The target is the AP complex subunit sigma from Lygus hesperus.

Target sequence: MIHFLFIINKHGKIRFTKYYRHKSLTQRRVIEHDVFRNCLAKQHLCMYYDEQLQYRVVYQKFASLFLVIGGDHTIDTFATIGFLHLFVRILSAYFSSVCELDLIYNIHIVHIILDEMLVNG

Starting binder sequence: GIMTVYLKMKPEIFEKLKDSILEEQKKLGLENPKVFLEDGKASVEFEEKSSREQYNAAAEILDFMIKQKRKASN

All structures and effects described here come from computation, not from experiment.

Binder K41, on strand 3, hydrogen-bonds to target N38. What impact does K41→E have on binding strength?

Prediction: Binding strength decreases sharply, so the starting design stays. E41 forms a salt bridge with target R37, but binder M3 and V5 lose target M47, and binder E48 loses target L45. The new charge pair may pull the binder away from its hydrophobic packing.

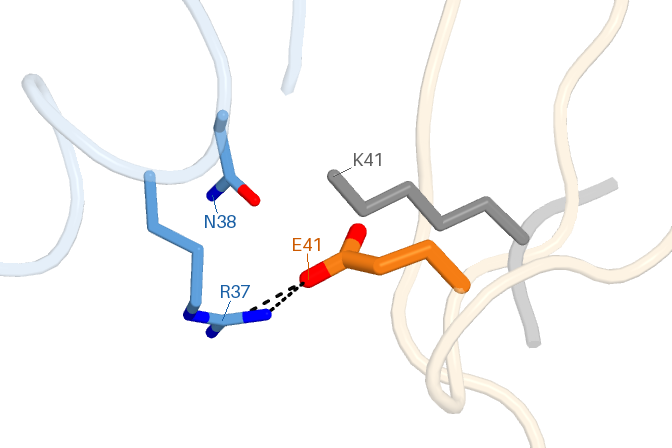
K41→E beside target R37 and N38, with the old side chain gray, the new one orange and target residues blue. In every panel, a dashed line is a polar contact in that particular model; the description keeps to bonds found in a majority of the models.

Binder E38, on strand 2, has no steady contact, while R52, on helix 2, pairs with target D76 and rests against F78. Does E38→R + R52→M retain, exceed or fall short of the starting design's binding?

Prediction: It falls far short. R38 finds no steady partner, and M52 packs against target F78 and I81 without the salt bridge. Binder M3 and V5 lose target M47. The missing charge pair may contribute, but neither mutation is isolated.

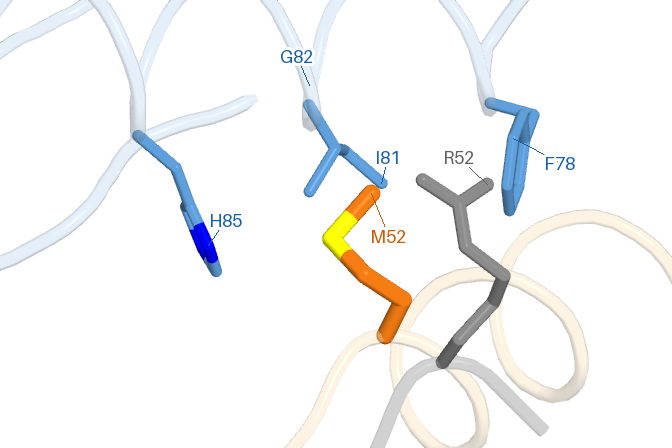
R52→M near target F78, I81, G82 and H85, with the old binder laid onto the new pose.

Binder L7, on strand 1, lies against target Y49 and E51. What is the expected effect of L7→K?

Prediction: It is expected to diminish binding greatly. K7 makes a salt bridge with target E51 but leaves Y49. An exposed charge pair probably cannot replace leucine's fit against the aromatic ring.

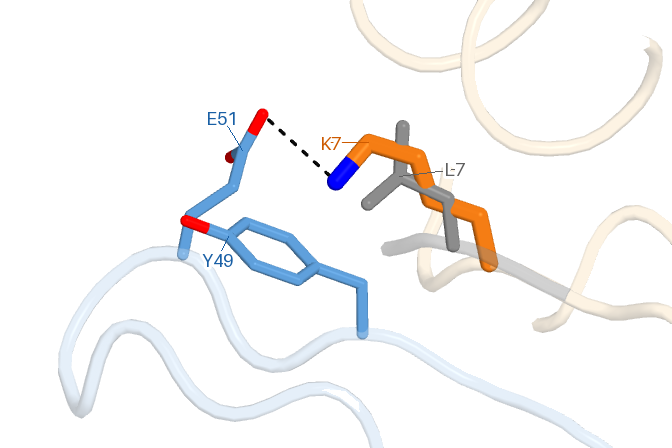
L7→K beside target Y49 and E51.

Binder I66, on helix 2, also touches target Y49. How would I66→V change the interaction?

Prediction: It would strengthen it, and this mutant becomes the best design so far. V66 still meets target Y49, so the contacts do not explain the gain. A side chain one carbon smaller may simply fit more comfortably.

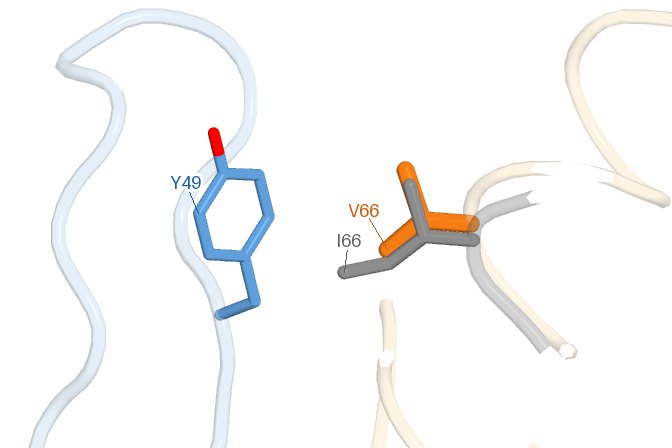
I66→V beside target Y49.

Binder S51, in a loop, grazes target F78, and D63, on helix 2, forms a salt bridge with target R56. What does S51→V + D63→E do to binding strength?

Prediction: Binding strength drops steeply, and the mutant has no reliable pose. Glutamate keeps the charge but adds length, which might spoil the pairing with target R56. Either mutation could be responsible.

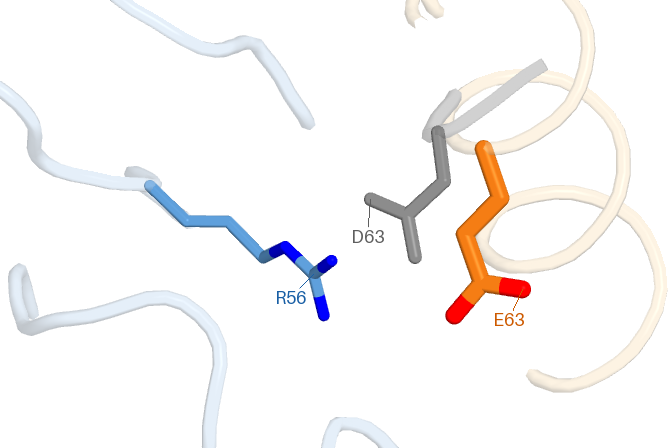
D63→E near target R56.

Binder T4, on strand 1, touches target K42, hydrogen-bonds to H44 and pairs its backbone with L45 and M47. S51 skims target F78. Does T4→V + S51→F match, beat or trail the best design so far?

Prediction: It trails by a wide margin. V4 keeps the backbone pairing but lacks the hydroxyl to bond with target H44. F51 reaches target I81 and H85, while binder R52 loses D76 and M3 and V5 lose M47. The added bulk may displace these neighbours, though the two effects cannot be separated.

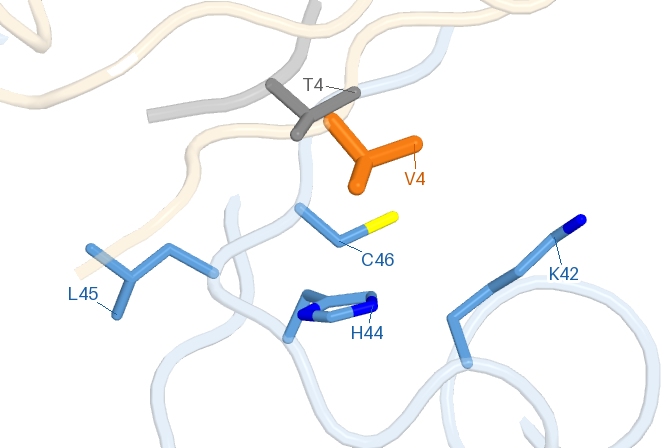
T4→V with target K42, H44, L45 and C46.

Binder L7 contacts target Y49 and E51, and D63 pairs with target R56. What should we expect from L7→Y + D63→E?

Prediction: Binding is expected to diminish greatly. Y7 keeps target Y49 but loses E51, and E63 only brushes R56. Both mutants containing E63 fare badly, hinting that aspartate's shorter reach matters, although each carries a second mutation.

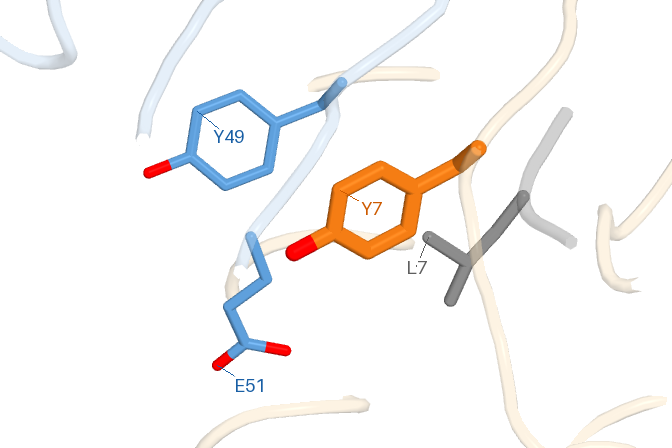
L7→Y beside target Y49 and E51.

In the best design so far, binder E38 forms a salt bridge with target K42, and L62, on helix 2, nestles against target M47, Y48 and Y49. How would E38→V + L62→P alter the interaction?

Prediction: It would weaken it severely, leaving no dependable pose. Valine removes the charge, and proline, which cannot donate a backbone hydrogen bond, probably distorts the helix. Their shares of the loss are unknown.

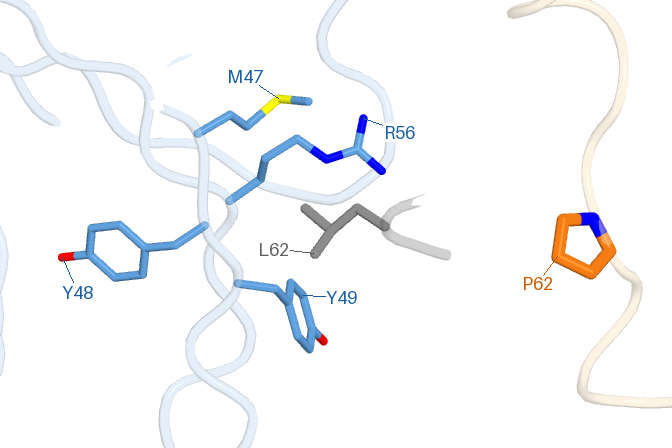
L62→P near target M47, Y48, Y49 and R56, with the mutant laid onto the earlier design's pose.

Binder V5, on strand 1, rests on target M47, and loop residue S50 makes glancing contact with target F78. What is the impact of V5→W + S50→M?

Prediction: Binding strength decreases sharply. W5 touches target M47 and T77, while M50 still only grazes F78. Binder Y6 gains a backbone bond to target Y49, but M3 loses M47 and Y55 loses L45. Tryptophan may crowd this patch, though it is not tested alone.

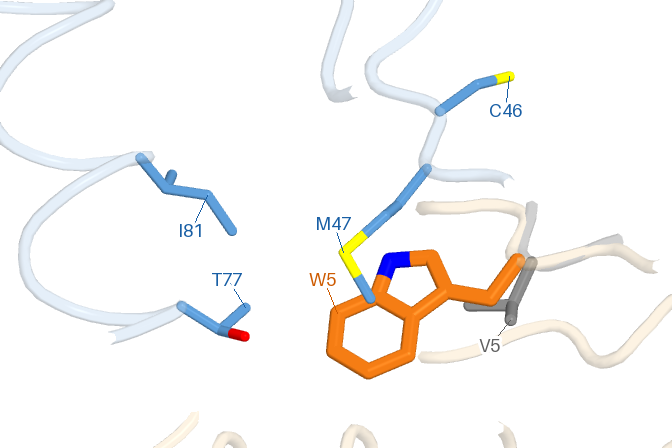
V5→W among target C46, M47, T77 and I81.

Binder M3, on strand 1, spans target L45 and M47. Does M3→S retain, exceed or fall short of the best design so far?

Prediction: It falls far short. S3 reaches only target L45. Binder V5 also loses target M47, L7 loses Y49 and R52 loses D76. Methionine's long, nonpolar side chain probably helps seat the whole strand.

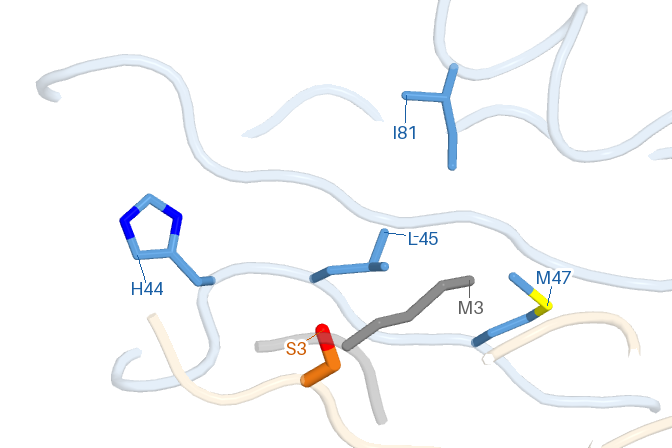
M3→S near target H44, L45, M47 and I81.

Binder Y6, on strand 1, hydrogen-bonds to target N38 and Y59, packs against both and Y48, and pairs its backbone with M47. What effect is expected from Y6→L?

Prediction: It is expected to reduce binding greatly. L6 keeps the backbone bond and touches target N38, but loses Y48, Y59 and the side-chain hydrogen bonds. Short, branched leucine probably cannot reach across this aromatic site.

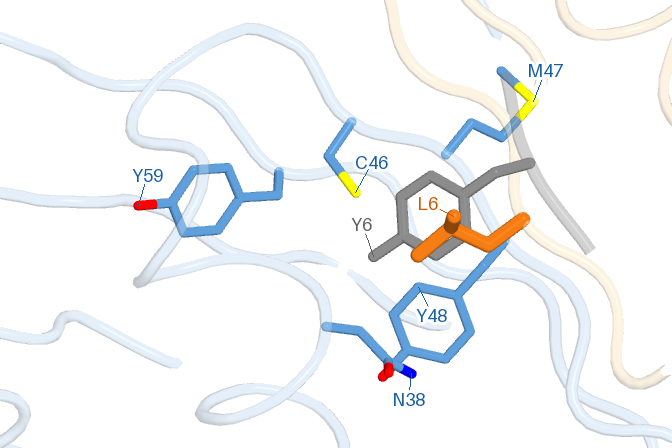
Y6→L with target N38, C46, M47, Y48 and Y59.

On helix 2, binder A59 lightly touches target M47, R56 and T77, while L62 sits against target M47, Y48 and Y49. How would A59→S + L62→F change the interaction?

Prediction: It would weaken it greatly. S59 hydrogen-bonds to target T77 and F62 adds R56, but binder M3 loses target M47 and L7 loses Y49 and E51. Together, the larger side chains may push strand 1 out of place.

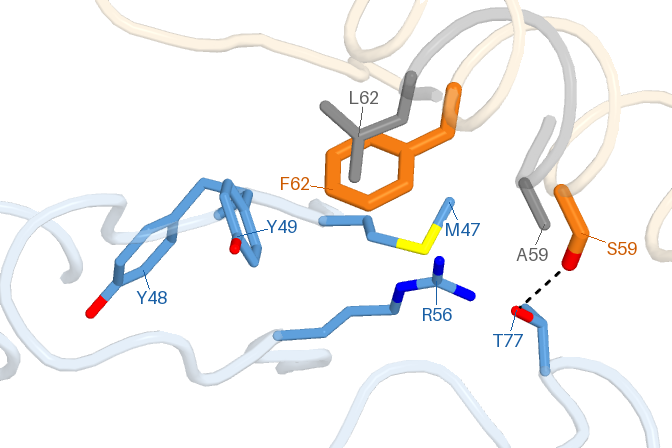
A59→S + L62→F with target M47, Y48, Y49, R56 and T77.

Binder Y6 meets target N38, Y48 and Y59 with its ring and hydroxyl. What impact does Y6→M have?

Prediction: Binding strength is about the same, and Y6 stays. M6 keeps the backbone bond and packs against target C46, Y48 and Y59 without tyrosine's hydrogen bonds. Unlike leucine, it reaches Y48, suggesting that filling the site matters more than the hydroxyl.

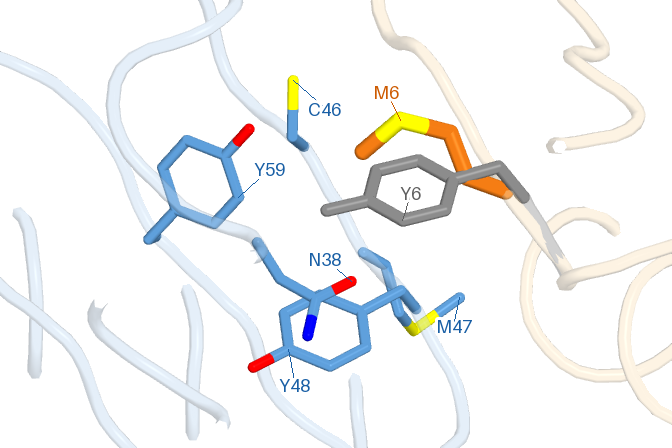
Y6→M with target N38, C46, M47, Y48 and Y59.

Binder Y6 and K41 both hydrogen-bond to target N38. Does Y6→F + K41→S match, beat or trail the best design so far?

Prediction: It beats it, and both mutations are carried forward alongside V66. F6 packs against target N38, K42, C46 and Y48 and keeps the backbone bond, while S41 has no steady contact. The side-chain hydrogen bonds to N38 appear dispensable, but neither mutation can be credited alone.

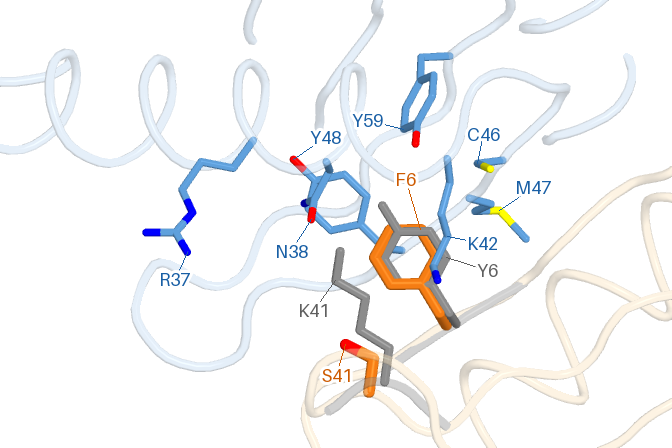
Y6→F + K41→S with target R37, N38, K42, C46, M47, Y48 and Y59.

Binder R52 pairs with target D76 and leans on F78. What is the expected effect of R52→L?

Prediction: It is expected to diminish binding. L52 keeps target F78 but cannot pair with D76. New contacts, from binder F6 to target Y59 and binder S43 to target K42, do not compensate, so arginine's charge probably matters.

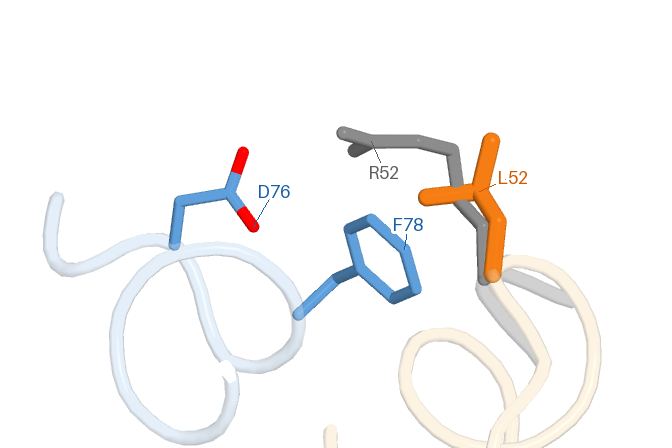
R52→L beside target D76 and F78.

Binder M3 covers target L45 and M47, and Y55, on helix 2, lies against target L45, T77, F78 and I81. How would M3→E + Y55→F affect the interaction?

Prediction: It would weaken it drastically, and no convincing pose emerges. A charge on this hydrophobic patch is a plausible cause, given the M3→S result, but losing the Y55 hydroxyl may also matter.

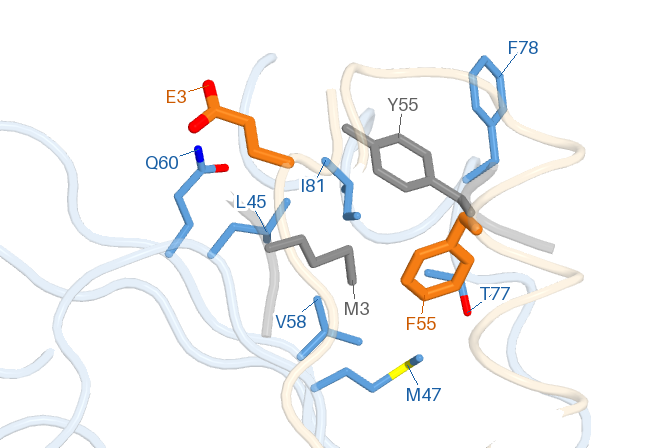
M3→E + Y55→F near target L45, M47, T77, F78 and I81, with the mutant laid onto the earlier design's pose.

Binder F6 sits among target N38, K42, C46 and Y48, and E48, on strand 3, touches target L45. What does F6→M + E48→R do to binding strength?

Prediction: Binding strength decreases sharply, and the pose shifts. M6 loses target C46, R48 has no steady contact, and binder M3 slides from target L45 and M47 to C46. Since methionine was tolerated at position 6 earlier, suspicion falls on the charge reversal, though the background differs.

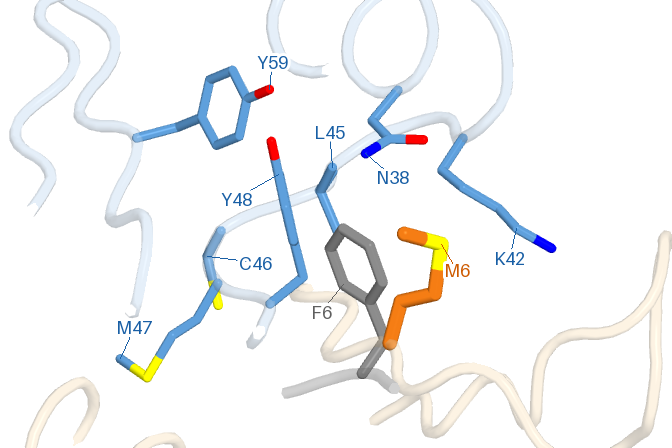
F6→M with target N38, K42, L45, C46, M47, Y48 and Y59.

Binder M3 packs against target L45 and M47. Does M3→A retain, exceed or fall short of the best design so far?

Prediction: It falls far short. A3 keeps only target L45, while binder I2 loses target H44, T4 loses its hydrogen bond there and V5 loses M47. Alanine fares badly like serine, suggesting that this position needs length as well as nonpolar character.

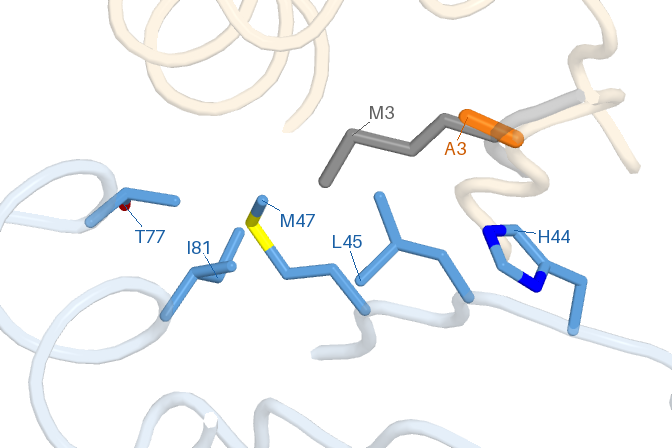
M3→A near target H44, L45, M47, T77 and I81.

Binder E45, on strand 3, grazes target H44, and A59 just reaches target M47, R56 and T77. What should we expect from E45→D + A59→L?

Prediction: Binding is expected to diminish greatly, with no trustworthy pose. Leucine may be too large for the space beneath helix 2, but the shorter acid at position 45 could also contribute.

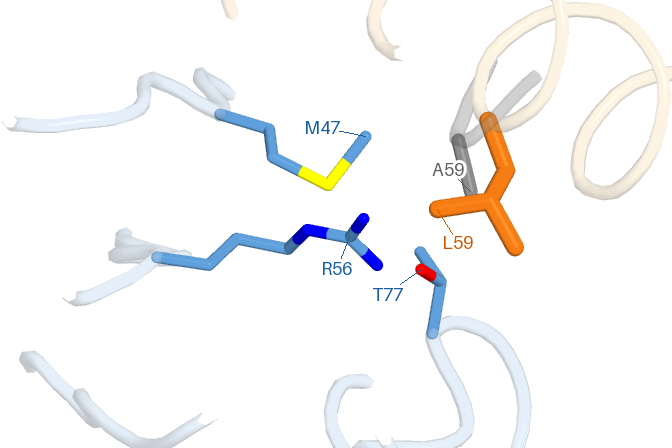
A59→L near target M47, R56 and T77, with the mutant laid onto the earlier design's pose.

The best design overall carries Y6→F + K41→S + I66→V. It has a confidently modelled interface and is predicted to bind far better than the start.

Final binder sequence: GIMTVFLKMKPEIFEKLKDSILEEQKKLGLENPKVFLEDGSASVEFEEKSSREQYNAAAEILDFMVKQKRKASN

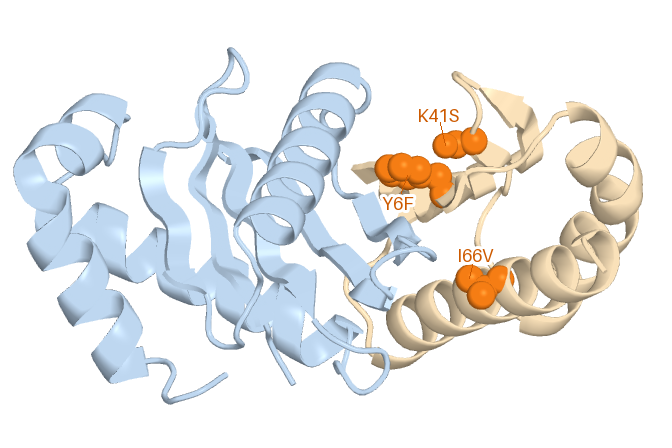
The final complex, with the target pale blue, the binder pale orange and side chains that differ from the start as orange spheres.

What does this target want from a binder? The predictions favor a strand whose backbone pairs with target L45 and M47 through binder positions 4 and 6. Along it, they favor long, nonpolar M3 over target L45 and M47, compact V5 on M47, phenylalanine or another far-reaching hydrophobic residue at position 6 against Y48, and L7 against Y49.

On helix 2, the favored design places Y55 on the target's T77, F78 and I81 patch, small A59 beside M47, and L62 and V66 against Y49. Binder R52, D63 and K69 supply opposite charges to target D76, R56 and E51, although only R52 is tested alone.

The predictions argue against shortening M3, putting leucine at position 6, removing the charge at 52, or introducing K7 or E41 for a new salt bridge. Less certainly, since the evidence comes from double mutants, they disfavor extra bulk at 5, 51, 59 and 62, glutamate at 63, arginine at 48 and proline in helix 2. New contacts seldom pay when the packing around target M47 and Y49 is lost.